Client: Which surface of the target, a bacterial HD domain-containing protein, does my antibody Fv cover?

Target: MSALYTLQAGDPWQRREVARALPRLAEIAPPLREQAVTAWASAWLSSTHSTLEEMPYSLQAPDYRLLDHTNEVADTGILLADYAWEHWGVALDQDTLLAALLLHDIDKALLYTRDGDAVVADRTRAGLPHGVLGAMLLKEASLPDRVVALVGTHTTTSPVRTEGPEAWVLHYADLFACDHAFGQAEGTVPFFQRV

Starting design: VH: EVKLVESGGGLVKPGGSLKLSCTASGIDLALRGMSWVRQIPEKRLEWVASIDVLGETNYPDSVKGRFTISRDNVRNILYLQMSSLRSEDTALYYCARDEMLSYWGQGTLVTVSS VL: DIVMTQAAFSNPVTLGTSASISCRSTKSLLNKYGNIQLYWYLQKPGQSPQLLIYQVSNLYSGVPDRFSSSGSGTDFTLRISRVEAEDVGVYYCAQLFPKPYTFGGGTKLEIK

In silico complex, binder last:
């Protein structure tokens, strides 16, 4: 059986590239920040992608980059959390929230590859659902169980959702970004229209 | 890493003015509310100002009308303009991330003395 | 304004034993959304305050599980189950919603 990924820290340059590509990582306190960088380096270096920038988000929107999606979700999630604090006094563990936002789609680096201009599923990971592969990697990288749970249950098709405000902030931030991207791509159905 | 570094503290006479700065890195002040909290030696902590993402400001009655919080999102700097200073304003001034006051700088000392 | 009250000193404790720190507010800290707005901070010597516990009983990331807190209404208690040398400092309770934010006077934890 082929390895699904290799857990690896990456060299200092690779770690700096992850930090550059995901600037909100800087807000996370150690050791969680370093665990998140290791998870991203592991996913990237185990993937077919030469650069972080070329990683695709989905089969349906081949020009929508995984990094753009990830950073959009992080910024939206931060703004939602600020509103919730200011207006409702909802307290969120910021490190947990940021880690979940920045890691929620990490396994798409592994699940998808390119065949020319098209995005296709990577056959070596066939049969592993999105979310499950991500949760496996994060647990092995020693991410806290709450982050693993938030990531593993974040998809709209998950039969169970992690409770609490980090989960619903991630959910709505994710769908907000997805619907913009799907609205730009021919043949996709935004989540707004699937309800 | 998040770093919050306060500066601009010093000695000032009663009735004087002083502007404090908090230089932020690893955190984007365009997306985060911020606060100033002061600590009088051997005394309790006192919140003195907040500014949210939309620019709404709040102050306790003890400093309202004398202190103004502001920020420069381009330079990523938070400010506290203090005027009509009193001896009671002598304290170590911290900037902090407003949500839960979850990150604090090291503080800058303001001494109001004749 | 909501006044937060703490004793200035705890009794000195022996390393490895438990400690309790009390905090009282002049009004209930339960807000209209059902959140209890009580927070605990530790200020170690020479350092700025650090968040330990949010909304009464939730440990902030990186805080050891020997810290716990409970309470309701106006009376709150922070407990340290096995005191270690690095727990020395001043413990503040605070209420952070609504504004103005208010802090207790701090309770100094000392080791015998």
């Amino acid at each position: 059986m082929s390895a699904l990924y290799t857990l690896q820290a990456g060299d200092p340059w690779q770690r700096r590239e992850v930090a550059r590509a995901l600037p909100r990582l800087a807000e996370i306190a150690p050791p969680l920040r370093e665990q998140a960088v290791t998870a991203w380096a592991s996913a990237w270096l185990s993937s077919t992608h030469s650069t972080l920038e070329e990683m695709p988000y989905s089969l349906q929107a081949p020009d929508y980059r995984l990094l753009d999606h990830t950073n959009e979700v992080a910024d939206t999630g931060i703004l939602l959390a600020d509103y919730a604090w200011e207006h409702w006094g909802v307290a969120l563990d910021q490190d947990t929230l940021l880690a979940a936002l920045l890691l929620h789609d990490i396994d798409k680096a592994l699940l998808y590859t390119r065949d020319g201009d098209a995005v296709v599923a990577d056959r070596t990971r066939a049969g592993l659902p999105h979310g499950v592969l991500g949760a496996m990697l994060l647990k092995e990288a020693s991410l806290p169980d709450r982050v693993v749970a938030l990531v593993g249950t974040h998809t709209t098709t998950s039969p169970v959702r992690t409770e609490g405000p980090e989960a619903w902030v991630l959910h709505y931030a994710d769908l907000f970004a997805c619907d913009h991207a799907f609205g730009q791509a021919e043949g996709t159905v935004p989540f707004f229209q699937r309800v | 890493e998040v770093k919050l570094v306060e500066s601009g503290g010093g000695l000032v006479k009663p009735g004087g003015s002083l502007k404090l700065s908090c230089t932020a890195s690893g955190i984007d002040l365009a997306l985060r509310g911020m606060s100033w909290v002061r600590q009088i030696p051997e005394k309790r902590l006192e919140w003195v100002a907040s500014i949210d993402v939309l620019g709404e400001t709040n102050y306790p009655d003890s400093v309202k009308g004398r202190f103004t919080i502001s920020r420069d999102n381009v330079r990523n700097i938070l400010y506290l303009q203090m005027s009509s200073l009193r001896s009671e304003d002598t304290a170590l001034y911290y900037c902090a991330r407003d949500e839960m006051l979850s990150y604090w700088g090291q503080g800058t000392l303001v001494t109001v003395s004749s | 304004d909501i006044v937060m009250t703490q004793a200035a000193f705890s009794n000195p404790v022996t390393l490895g034993t438990s400690a309790s720190i009390s905090c009282r507010s002049t009004k209930s800290l339960l807000n209209k959304y059902g959140n209890i707005q009580l927070y605990w901070y530790l200020q170690k010597p020479g350092q700025s305050p650090q968040l330990l516990i949010y909304q009464v009983s939730n440990l902030y990331s990186g805080v050891p599980d020997r810290f716990s807190s409970s309470g309701s209404g106006t009376d709150f208690t922070l407990r340290i189950s096995r005191v270690e040398a690095e727990d020395v400092g001043v413990y503040y309770c605070a209420q952070l919603f609504p504004k103005p934010y208010t802090f207790g006077g701090g309770t100094k934890l000392e080791i015998k």

Consultant: Numbering sequentially along each chain, it covers the target's helical stretch from D75 to W88, the following loop through D93, then Q94, and a patch around R24 and E27. Every structure and binding effect here is computed by prediction, not measured.

Client: What is the expected affinity change for heavy-chain I27->V + light-chain L96->A?

Consultant: A large predicted decrease. Heavy-chain I27 rests against target E27, and light-chain L96 against target W85. Shortening them may loosen that packing, but the variant has no reliable pose, and neither substitution can be singled out.

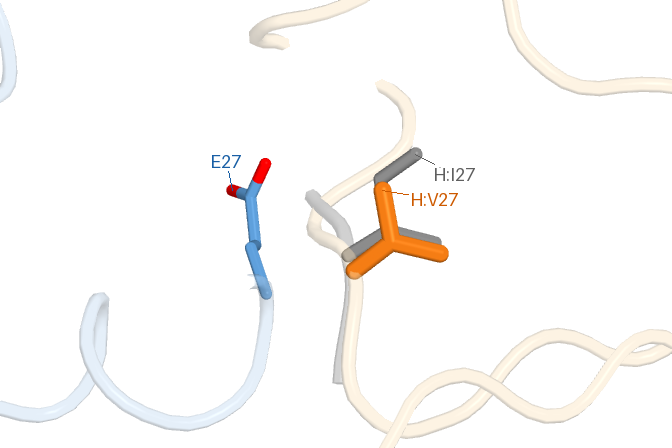
Heavy-chain I27->V near target E27, overlaid on the earlier pose, with the old side chain gray, the new orange and the target blue. These views use one predicted model apiece and draw its polar contacts as dashes; the description keeps to bonds found in a majority of the models.

Client: How does heavy-chain M100->L + light-chain Q55->D change affinity?

Consultant: It probably lowers it sharply. Heavy-chain M100 lies against target W85 and A91, while light-chain Q55 touches A91 and hydrogen-bonds to the target's G89 backbone. No dependable pose emerges. Branched leucine may fit poorly, and aspartate cannot donate that hydrogen bond.

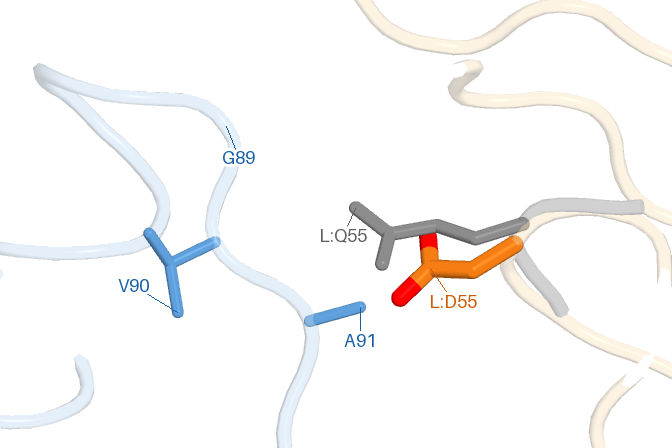
Light-chain Q55->D overlaid on the earlier pose, near target G89, V90 and A91.

Client: Hypothetically, would light-chain N35->S + Y101->W make binding worse or better?

Consultant: Much worse, by prediction. Light-chain N35 only grazes target W88 through V90, while light-chain Y101 hydrogen-bonds to target W85. Tryptophan is bulkier and lacks the hydroxyl, which could matter, though the variant's placement is too uncertain to tell.

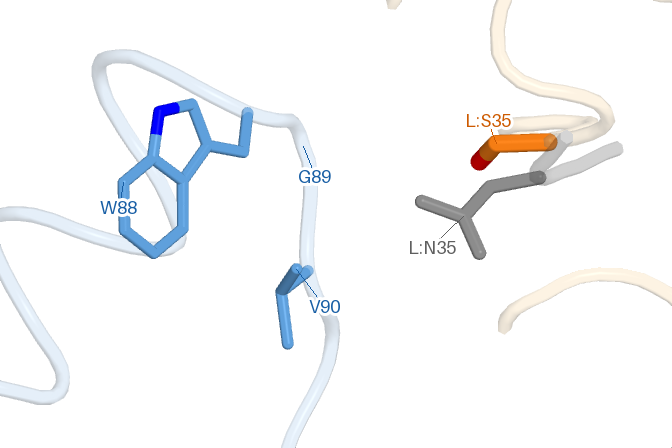
Light-chain N35->S overlaid on the earlier pose, near target W88, G89 and V90.

Client: Does heavy-chain R32->I + R97->G enhance binding?

Consultant: No, predicted binding falls steeply. These arginines form salt bridges with target E27 and contact target Q94, and heavy-chain R32 also leans on target I78. The variant docks unconvincingly, plausibly because it removes positive charge facing an acidic residue.

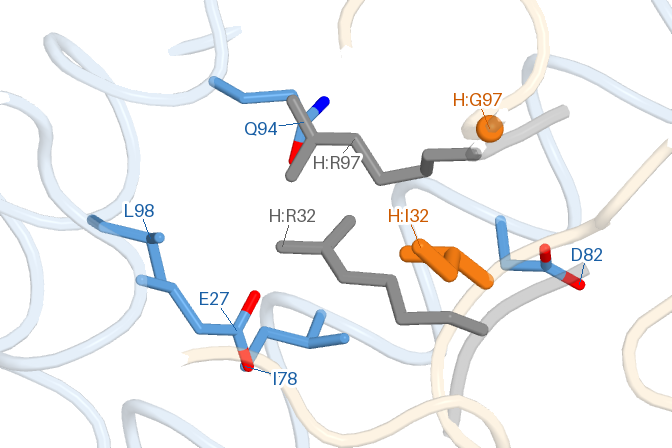
Heavy-chain R32->I + R97->G overlaid on the earlier pose, near target E27, I78 and Q94.

Client: What affinity change is expected for heavy-chain G33->A?

Consultant: A large drop in the model. This CDR-H1 glycine hydrogen-bonds through its backbone to target D82. With alanine there is no trustworthy pose, so I can only infer that the methyl group crowds the site or alters the loop's shape.

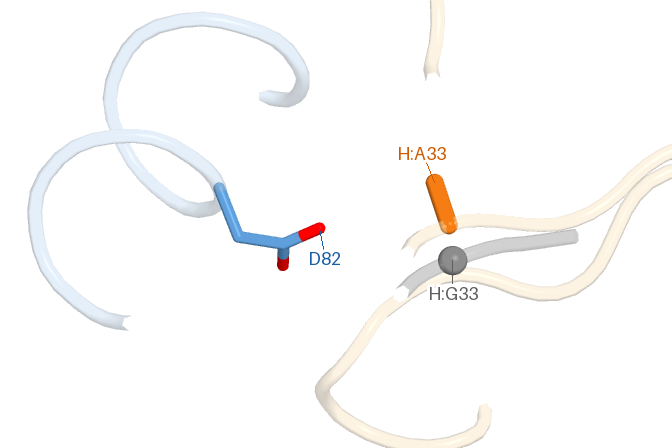
Heavy-chain G33->A overlaid on the earlier pose, near target D82.

Client: How does light-chain Y33->E affect affinity?

Consultant: It probably lowers it greatly. This CDR-L1 tyrosine lies against target W88, and the glutamate variant finds no clear docking position. A charged carboxylate is likely a poor replacement for an aromatic ring beside tryptophan.

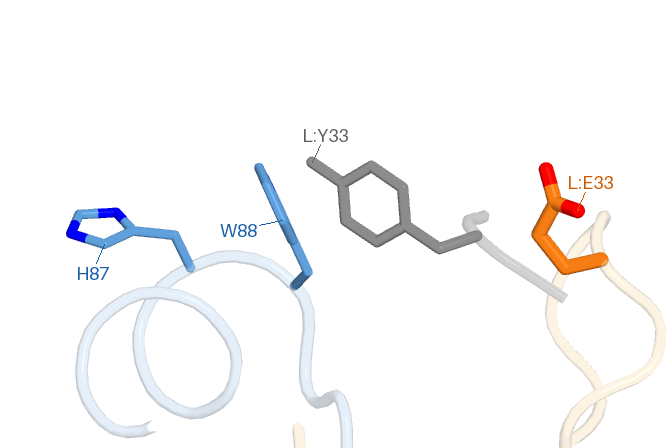
Light-chain Y33->E overlaid on the earlier pose, near target H87 and W88.

Client: Would heavy-chain I27->L make binding worse or better?

Consultant: Neither, as predicted. Leucine sits against target E27 as isoleucine does, although heavy-chain G26 loses its backbone hydrogen bond to that residue. A similarly sized hydrophobic side chain seems tolerated. The starting design remains the current lead.

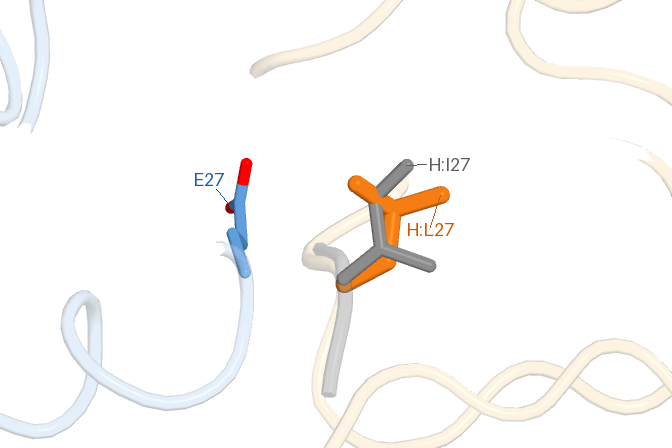
Heavy-chain I27->L beside target E27.

Client: Does heavy-chain R32->S + D52->R enhance binding?

Consultant: No, it greatly reduces predicted binding. Heavy-chain D52 sits near the like charge of target E86, whereas arginine there contacts E86 and hydrogen-bonds to target H87. New hydrogen bonds also reach target Q94 and L92. But serine keeps none of heavy-chain R32's contacts, including its salt bridge to target E27, and heavy-chain V2, G26 and I27 lose contacts with target A26 or E27. Those losses may outweigh the gains.

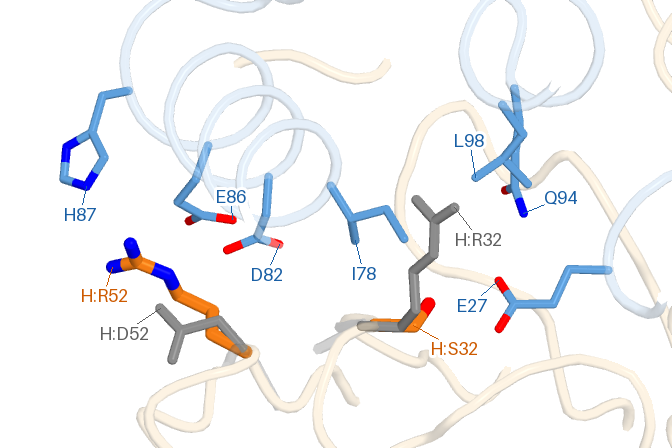
Heavy-chain R32->S + D52->R with target E27, I78, E86, H87 and Q94.

Client: What is the expected affinity change for light-chain S61->T?

Consultant: None to speak of in the prediction. Threonine retains serine's backbone and side-chain hydrogen bonds to target D93 and adds contact with target D95. Keeping the hydroxyl seems sufficient, so the current lead stands.

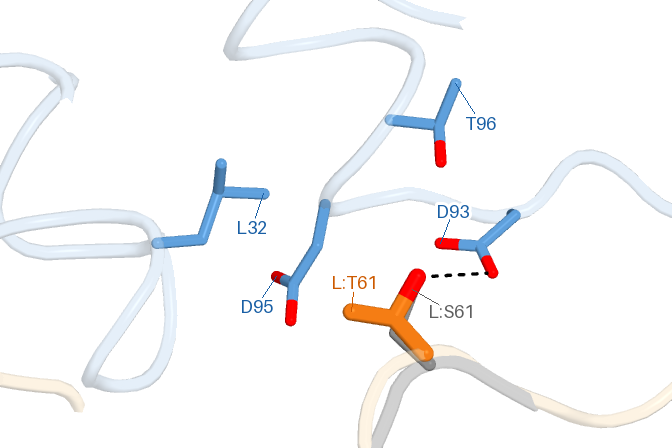
Light-chain S61->T beside target D93 and D95.

Client: How does heavy-chain D52->E change affinity?

Consultant: It probably raises it, making this the current lead. This CDR-H2 residue still places a negative charge near target E86, but the longer glutamate now also nestles against it. Extra reach may help, though the contacts explain the gain only partly.

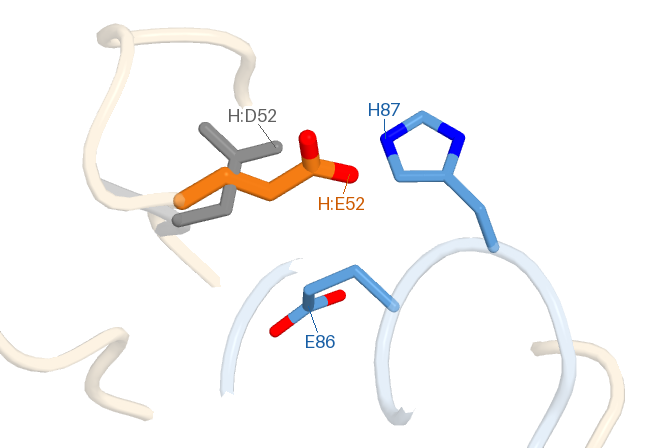
Heavy-chain D52->E beside target E86 and H87.

Client: Hypothetically, would heavy-chain D98->R + E99->L make that lead worse or better at binding?

Consultant: Better, by prediction, and it becomes the current lead. In CDR-H3, D98 hydrogen-bonds to target W85 but sits near the like charge of target E86. Arginine lies against both and forms a salt bridge with E86. Leucine keeps heavy-chain E99's contact with W85 and replaces its hydrogen bond to target Q94 with packing.

Elsewhere, heavy-chain Y103 and light-chain N35 gain hydrogen bonds to the target backbone, while some contacts go, including heavy-chain G33's bond to target D82. Turning repulsion into attraction plausibly helps, but neither substitution is isolated.

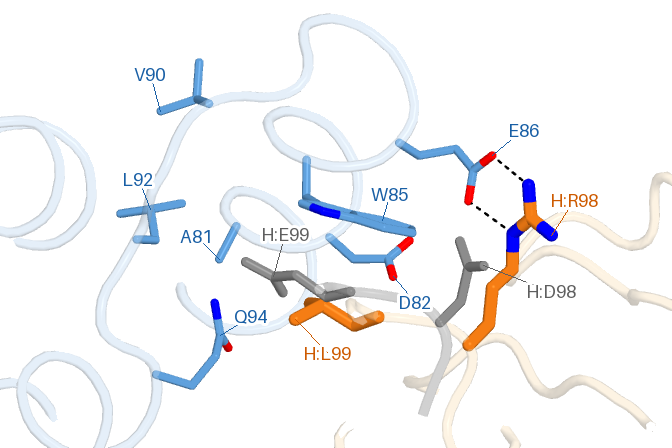
Heavy-chain D98->R + E99->L with target W85, E86 and Q94.

Client: Does heavy-chain E52->K + Y103->H enhance binding?

Consultant: Yes, predicted binding improves, so this is now the current lead. Lysine keeps glutamate's packing against target E86 and replaces the like-charge pairing with a salt bridge. Histidine loses tyrosine's hydrogen bond to the target's E27 backbone and only brushes that residue. Heavy-chain I27 and R32 and light-chain L96 also shed some contact. The salt bridge is a plausible explanation, though the substitutions come together. It would also suggest that the earlier heavy-chain R32->S + D52->R variant suffers mainly from the serine.

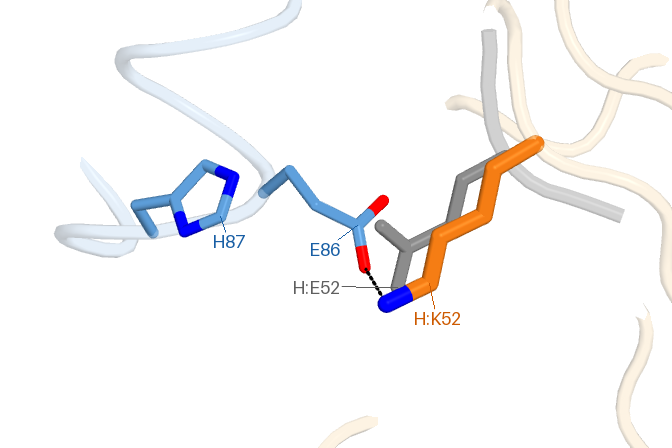
Heavy-chain E52->K beside target E86 and H87.

Client: What affinity change is expected for light-chain Q37->E + S61->D?

Consultant: A large computed decrease. Light-chain Q37 hydrogen-bonds to the target's G89 backbone, while glutamate, lacking an amide donor, hardly reaches it. In the current lead, light-chain S61 hydrogen-bonds to target D95. Aspartate loses that bond and brings negative charge close to target D93 and D95. Either substitution could be costly.

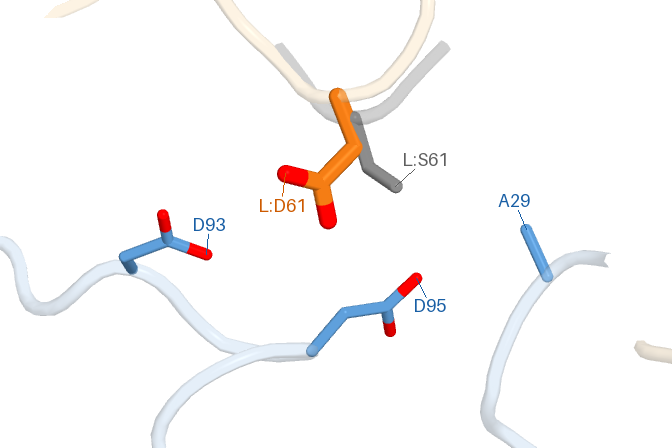
Light-chain S61->D beside target D93 and D95.

Client: How does light-chain N31->F + Q55->Y change affinity?

Consultant: It probably lowers it substantially. Light-chain N31 and Q55 hydrogen-bond to the backbone of target W88 and G89, respectively. Phenylalanine instead presses against target H87 through G89. Tyrosine contacts target W85 and G89 through A91, bonding to the V90 backbone, while light-chain Y54 loses contact with target L92. The broader packing apparently cannot replace the original amide hydrogen bonds.

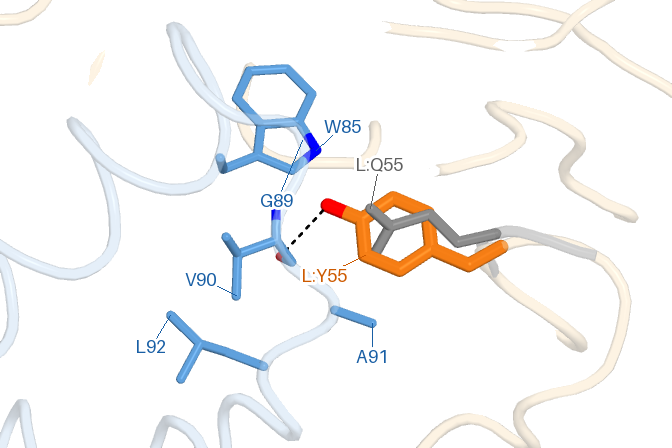
Light-chain Q55->Y with target W85, G89, V90, A91 and L92.

Client: Which design is best overall?

Consultant: The one carrying heavy-chain D52->K + D98->R + E99->L + Y103->H, with the light chain unchanged. It has a confidently modelled interface and is predicted to bind far better than the start.

Final design: VH: EVKLVESGGGLVKPGGSLKLSCTASGIDLALRGMSWVRQIPEKRLEWVASIKVLGETNYPDSVKGRFTISRDNVRNILYLQMSSLRSEDTALYYCARRLMLSHWGQGTLVTVSS VL: DIVMTQAAFSNPVTLGTSASISCRSTKSLLNKYGNIQLYWYLQKPGQSPQLLIYQVSNLYSGVPDRFSSSGSGTDFTLRISRVEAEDVGVYYCAQLFPKPYTFGGGTKLEIK

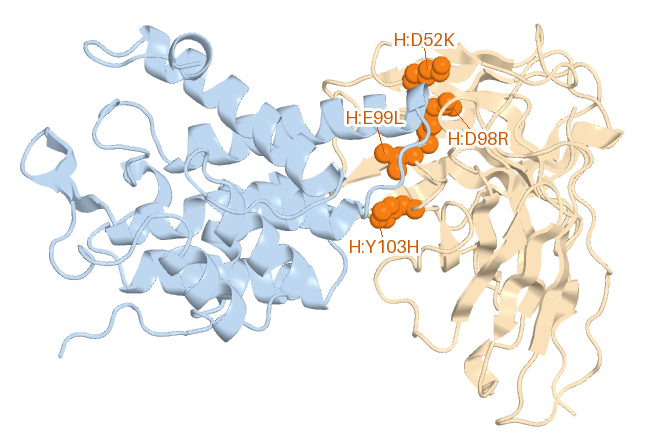
The final complex, with the target pale blue, the binder pale orange and side chains differing from the start as orange spheres.

Client: What does this target want from a binder?

Consultant: The predictions favor long, positive side chains facing its acids: heavy-chain K52 and R98 at target E86, and heavy-chain R32 and R97 at target E27. They favor hydrophobic cover, with heavy-chain L99 and M100 on target W85 and light-chain Y33 on target W88. The target's backbone at W88 and G89 suits amide donors, supplied by light-chain N31, N35, Q37 and Q55. Light-chain position 61 suits a small hydroxyl, and heavy-chain position 33 glycine.

They disfavor removing the arginines at target E27, adding acids to the light chain near the target's W88 to D95 stretch, and replacing those amides with bulky rings. Much of this rests on paired substitutions, so the individual preferences remain inferences.